# Antibody replacements against a CENP-V/GFA domain protein

The target is a CENP-V/GFA domain-containing protein from leotiomyceta.

Target sequence: MVDLTRRGICMCQGVVYEVEGKPEKTMACYCKHCKLNAGGAFQIVASFNKEQVKVVSGENLIGTWTLKDTTTGNDKHKRFCTRCGCTLWTVPMMFGGDKFMVRTSLLENGLEDYKPEGEIFTAGRPAYIEAIRGI

Starting antibody Fv, numbered sequentially along each chain: VH: QVQLVQSGAEVKKPGASVKVSCKAFGYTFTDDYIHWVRQAPGQGLEWVGWIDADNGRTKYAQKFQGRVTMTRDTSISTAYMELSRLRSDDTAVYYCARLSYYGDHSAFDVWGQGTMVTVSS VL: DIQMTQSPSSVSASVGDRVTIACRASQDTFFALNWYQQRPGKAPQLLIYADKVLYSGVPSRFSGSGSGTDFTLTINSLQPEDFATYYCQQSQSDSWTFGGGTKLEIK

All structures and outcomes here come from computational prediction, not from laboratory measurement.

## 1. Light F30Y

What happens when light Phe30 gains a hydroxyl through F30Y?

The replacement is predicted to be severely damaging. Phe30, in CDR-L1, rests against target Lys25, Glu117 and Gly118. The site may disfavor a polar ring tip, but the mutant cannot be placed reliably on the target, so the cause is uncertain.

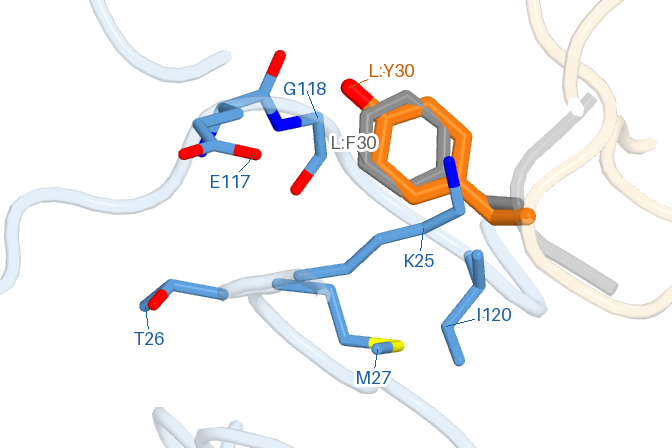
Light F30Y near target Lys25, Glu117 and Gly118, with the old side chain gray, the new one orange and target residues blue. In every panel, a dashed line is a polar contact in that particular model; the text follows the consensus of the predictions, so the two can differ.

## 2. Light F31S

How does the neighboring position respond to light F31S?

Predicted binding diminishes sharply. Light Phe31 lies against target Glu24, Lys25, Met27 and Phe95. Serine probably cannot cover that surface, although there is no dependable model of this mutant complex.

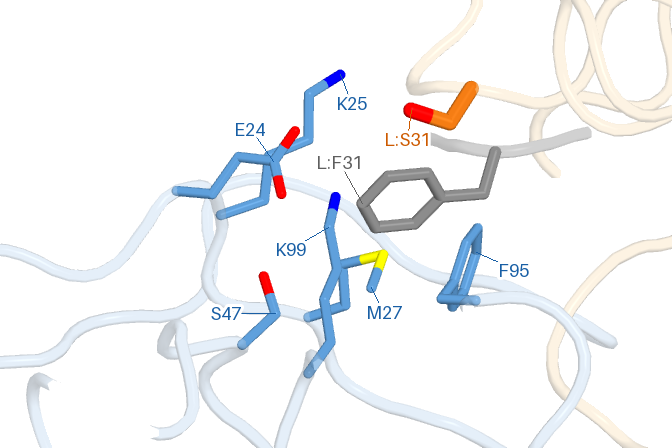
Light F31S beside target Glu24, Lys25, Met27 and Phe95.

## 3. Light A50P

What does light A50P do in CDR-L2?

It is predicted to diminish binding. Proline touches target Met94 and Phe95, as alanine does. Elsewhere, heavy Asp52 gains a salt bridge to target Lys32, while heavy Arg57 loses its hydrogen bond to the backbone of target Arg125. These mixed shifts do not clearly explain the result.

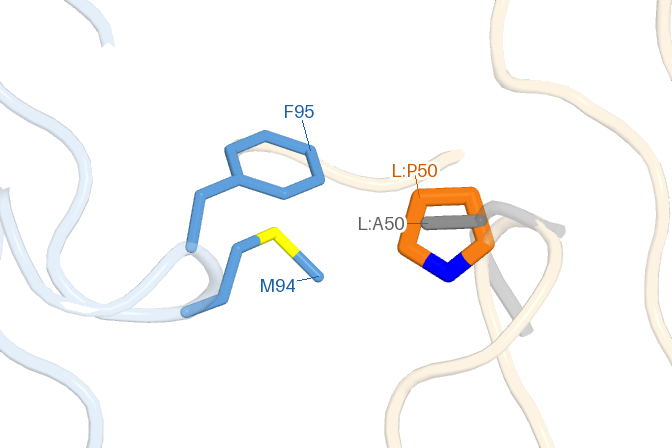
Light A50P next to target Met94 and Phe95.

## 4. Light F30M

How does a flexible side chain fare in light F30M?

This replacement is predicted to be tolerated, with no clear gain, so the starting design stays. Methionine keeps the ring's contacts with target Lys25, Glu117 and Gly118 and also reaches Met27. Nonpolar packing seems to matter more here than aromaticity.

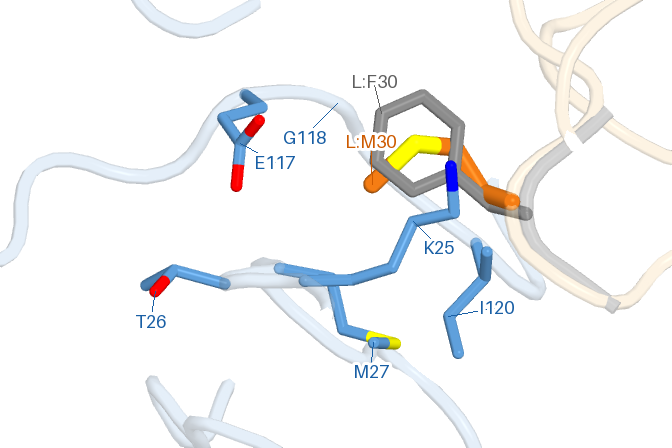
Light F30M among target Lys25, Met27, Glu117 and Gly118.

## 5. Heavy Y101K

What follows from heavy Y101K in CDR-H3?

The mutant is predicted to be advantageous and becomes the best design so far. Heavy Tyr101 only grazes target Cys31, Lys32 and Phe121, whereas Lys101 forms a main-chain hydrogen bond with the backbone of target Lys32. The benefit may therefore reflect how the loop sits more than the added charge.

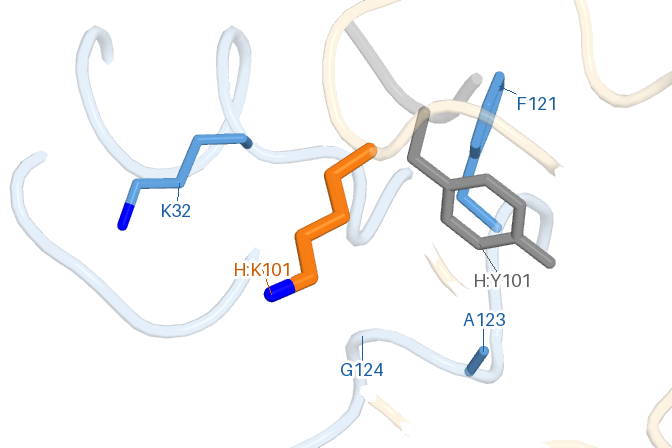
Heavy Y101K near target Lys32, Phe121, Ala123 and Gly124.

## 6. Light F30L and A32M

What is the effect of pairing light F30L with light A32M?

Together they are predicted to boost binding, and both are carried forward. Leu30 keeps phenylalanine's contacts with target Lys25, Met27, Glu117 and Gly118 and adds Ile120. Light Ala32 has no lasting contact, but methionine reaches target Ile120 and Phe121.

Covering this hydrophobic patch plausibly outweighs a new approach between like charges, light Asp28 and target Glu117. Neither replacement can be credited alone.

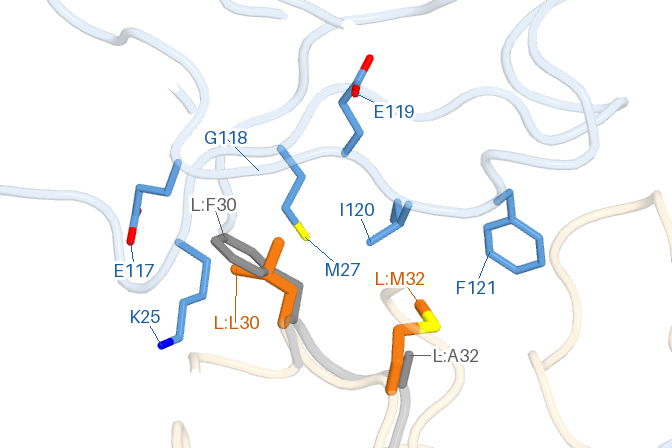
Light F30L and A32M with target Lys25, Met27, Ile120 and Phe121.

## 7. Heavy A107G and light F31Y

How does heavy A107G with light F31Y compare with the best design so far?

The pair is predicted to be advantageous, and both are kept. Light Tyr31 retains phenylalanine's packing against target Glu24, Lys25, Met27 and Ser47, trades Lys99 for Phe95, and adds hydrogen bonds to Glu24 and Ser47. A ring with a hydroxyl seems to suit this partly polar surface.

Heavy position 107 makes no persistent contact before or after, but glycine could alter CDR-H3 flexibility, so the contributions cannot be separated.

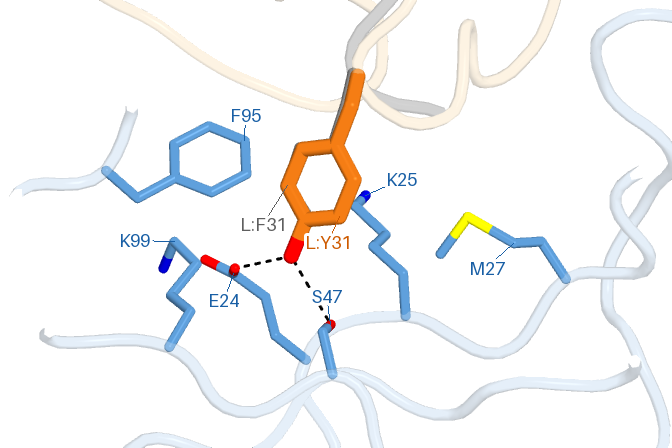
Light F31Y among target Glu24, Met27, Ser47 and Phe95.

## 8. Heavy G103Y and light Y31R

What comes of combining heavy G103Y and light Y31R?

The prediction is greatly diminished binding. Light Arg31 forms a salt bridge with target Glu24 and still bonds to Ser47, but it gives up packing on Lys25 and Met27 and approaches the positive Lys99. Heavy Tyr103, like the glycine before it, only skims the target. Lost packing and repulsion may outweigh the salt bridge, though the bulk added to CDR-H3 could also contribute.

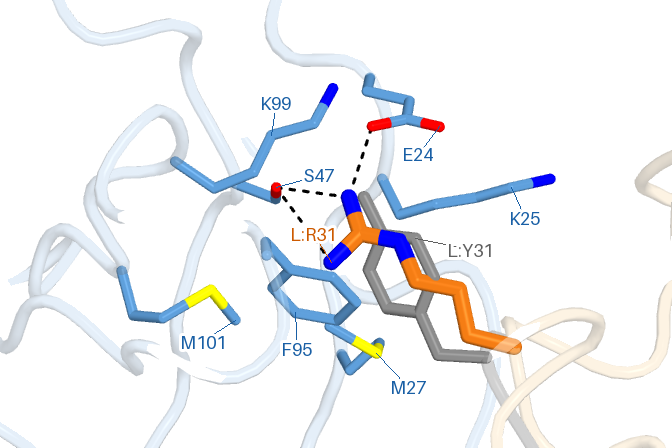
Light Y31R near target Glu24, Ser47, Phe95 and Lys99.

## 9. Light Y31D

What about a negative charge there, with light Y31D alone?

Aspartate is predicted to be damaging. Tyrosine's hydrogen bonds and packing vanish, and the carboxylate sits near target Glu24, which probably repels it. Light Ala50 also loses touch with target Met94 and Phe95.

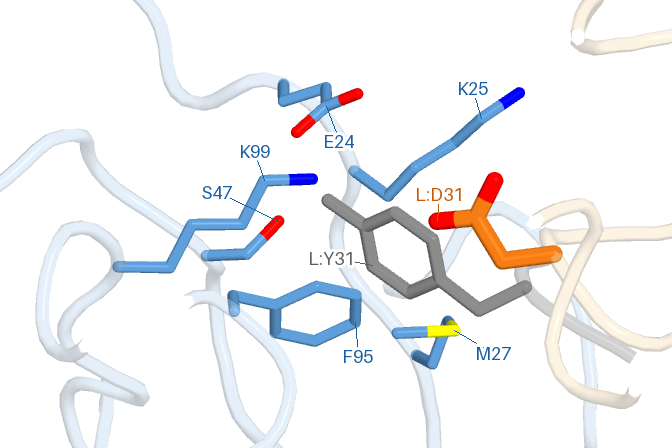
Light Y31D beside target Glu24, Met27, Ser47 and Lys99.

## 10. Heavy G103T and light Y55F

Where do heavy G103T and light Y55F leave the design?

They are predicted to be roughly neutral and are not kept. Heavy Thr103 replaces glycine's glancing contacts with a hydrogen bond to target Asp69, but heavy Lys101 and Tyr102 lose their bonds to target Lys32 and His33. Light Phe55 lacks tyrosine's faint contact with target Thr71 and Thr72. Gains and losses may cancel.

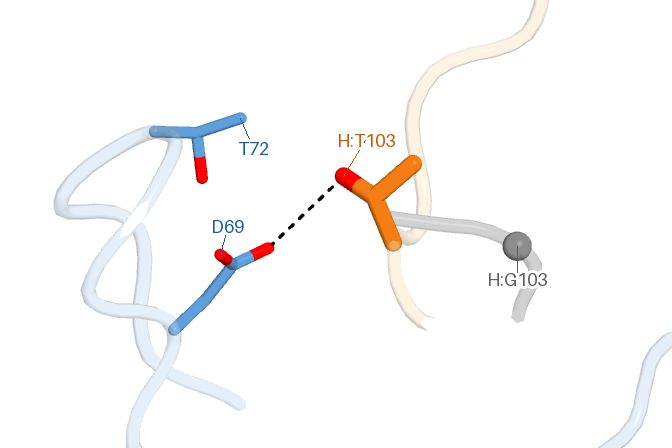
Heavy G103T near target Asp69 and Thr72, with the old binder laid onto the new pose.

## 11. Heavy R98K

Does exchanging one positive residue for another matter in heavy R98K?

Predicted binding hardly changes, and arginine stays. At the base of CDR-H3, Arg98 merely brushes target Thr71, and lysine makes no lasting contact. Light Ser56 loses its hydrogen bond to the backbone of target Thr72, apparently at little cost.

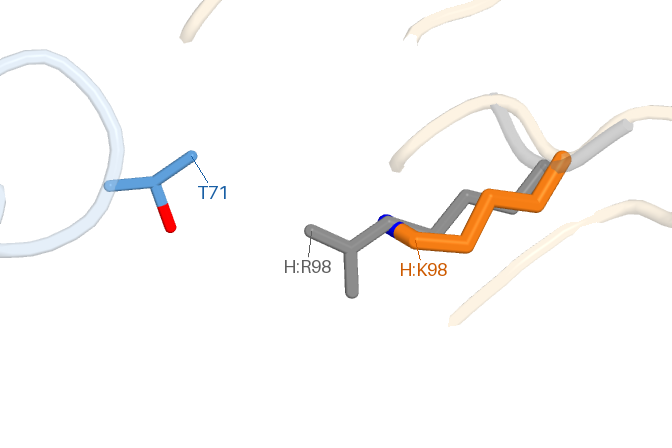
Heavy R98K beside target Thr71.

## 12. Light Y31V and A50L

How do the branched side chains of light Y31V and light A50L fare?

This mutant is predicted to be highly damaging. Val31 holds none of tyrosine's contacts, and Leu50 keeps target Met94 but loses Phe95. Farther away, light Asp94 loses its links to target Thr122 and Arg125. Removing the ring is a likely cause, though leucine may share the blame.

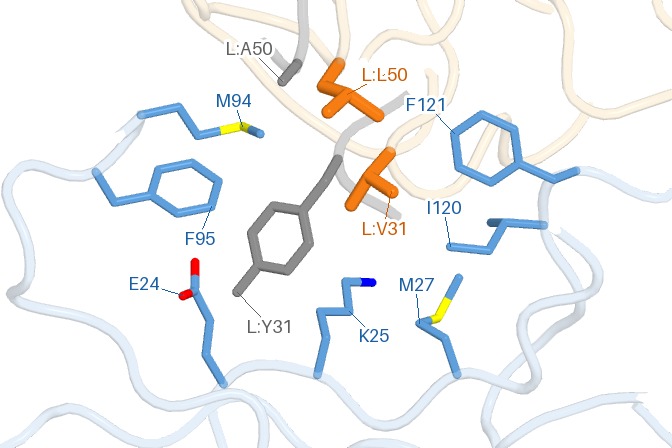
Light Y31V and A50L with target Glu24, Met27, Met94 and Phe95.

## 13. Light Q92R

What does light Q92R do in CDR-L3?

It is predicted to be tolerated without benefit, so glutamine remains. Gln92 hydrogen-bonds to the backbone of target Glu119, whereas arginine only brushes that stretch. Light Asp94 again loses its bonds to target Thr122 and Arg125. The contacts do not explain why these losses cost so little.

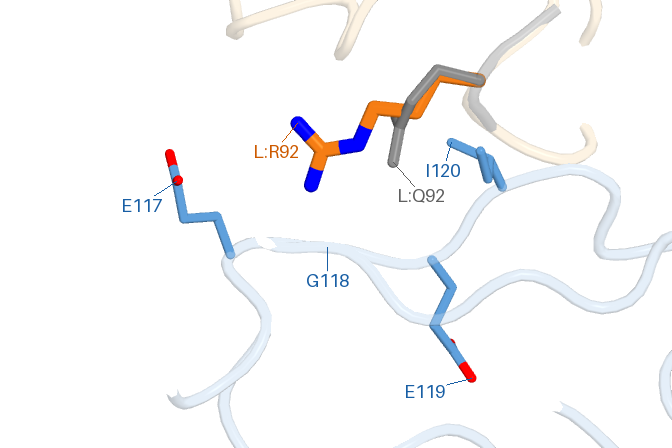
Light Q92R along target Glu117, Gly118, Glu119 and Ile120.

## 14. Light Y31Q and M32V

What results from light Y31Q together with light M32V?

Binding is predicted to diminish. Gln31 barely reaches the surface that tyrosine covers, and Val32 retains target Ile120 but loses Phe121. New backbone hydrogen bonds from light Ser93 and Asp94 apparently cannot offset the reduced packing at these positions.

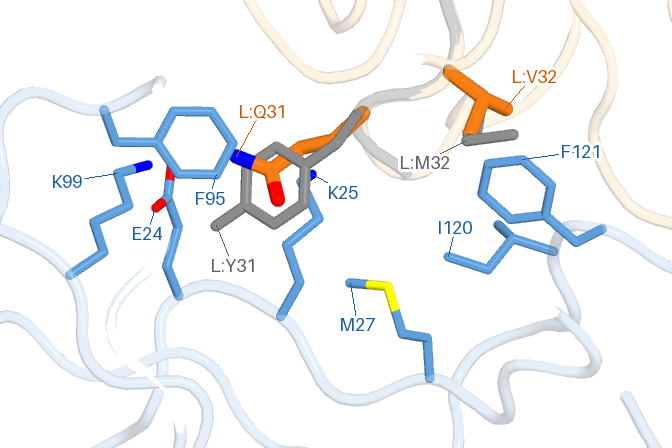
Light Y31Q and M32V near target Glu24, Phe95, Ile120 and Phe121.

## 15. Light M32F

How does an aromatic ring fare in light M32F?

The replacement is predicted to diminish binding steeply. Phenylalanine touches target Ile120 and Phe121, just as methionine does. However, light Leu30 loses target Lys25, and heavy Tyr33 and light Ser56 lose hydrogen bonds to the target backbone at Ala123 and Thr72. The rigid ring may shift the whole antibody where flexible methionine can adapt.

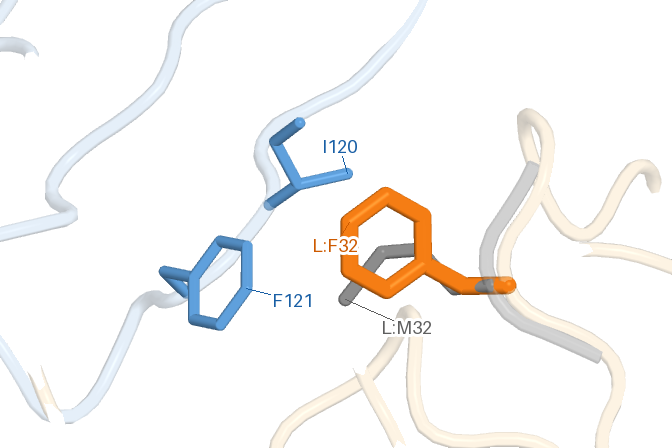
Light M32F against target Ile120 and Phe121.

## What the predictions favor

The best design overall carries heavy Y101K and A107G with light F30L, F31Y and A32M. It is predicted to bind far better than the starting design, through a confidently modelled interface.

Its sequence: VH: QVQLVQSGAEVKKPGASVKVSCKAFGYTFTDDYIHWVRQAPGQGLEWVGWIDADNGRTKYAQKFQGRVTMTRDTSISTAYMELSRLRSDDTAVYYCARLSKYGDHSGFDVWGQGTMVTVSS VL: DIQMTQSPSSVSASVGDRVTIACRASQDTLYMLNWYQQRPGKAPQLLIYADKVLYSGVPSRFSGSGSGTDFTLTINSLQPEDFATYYCQQSQSDSWTFGGGTKLEIK

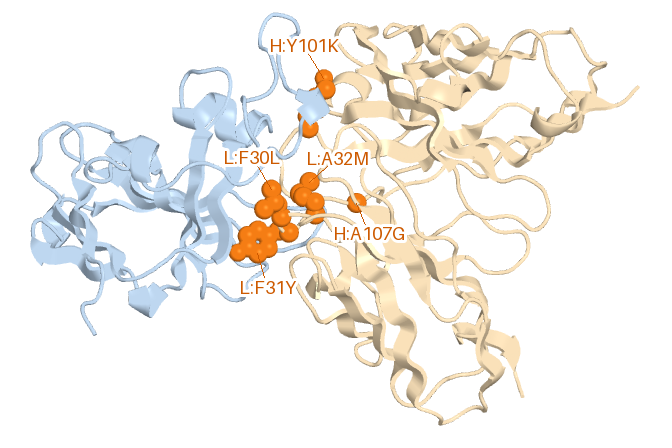
The final complex, with the target pale blue, the binder pale orange and side chains that differ from the start as orange spheres.

The predictions favor a closely fitted CDR-L1. Light position 30 suits a nonpolar side chain such as leucine, methionine or phenylalanine. Light position 31 favors an aromatic ring, with tyrosine also bonding to target Glu24 and Ser47. Light position 32 suits a long, flexible methionine over target Ile120 and Phe121.

Around this loop, the favored design keeps a small light Ala50 against target Met94 and Phe95, and heavy Lys101 bonded backbone to backbone with target Lys32. Heavy Tyr33, heavy Trp50 and light Trp96 surround target Ala123, although no mutant tests their importance.

In the light chain, the predictions argue against tyrosine at 30, small or charged residues in place of the ring at 31, phenylalanine at 32 and proline at 50.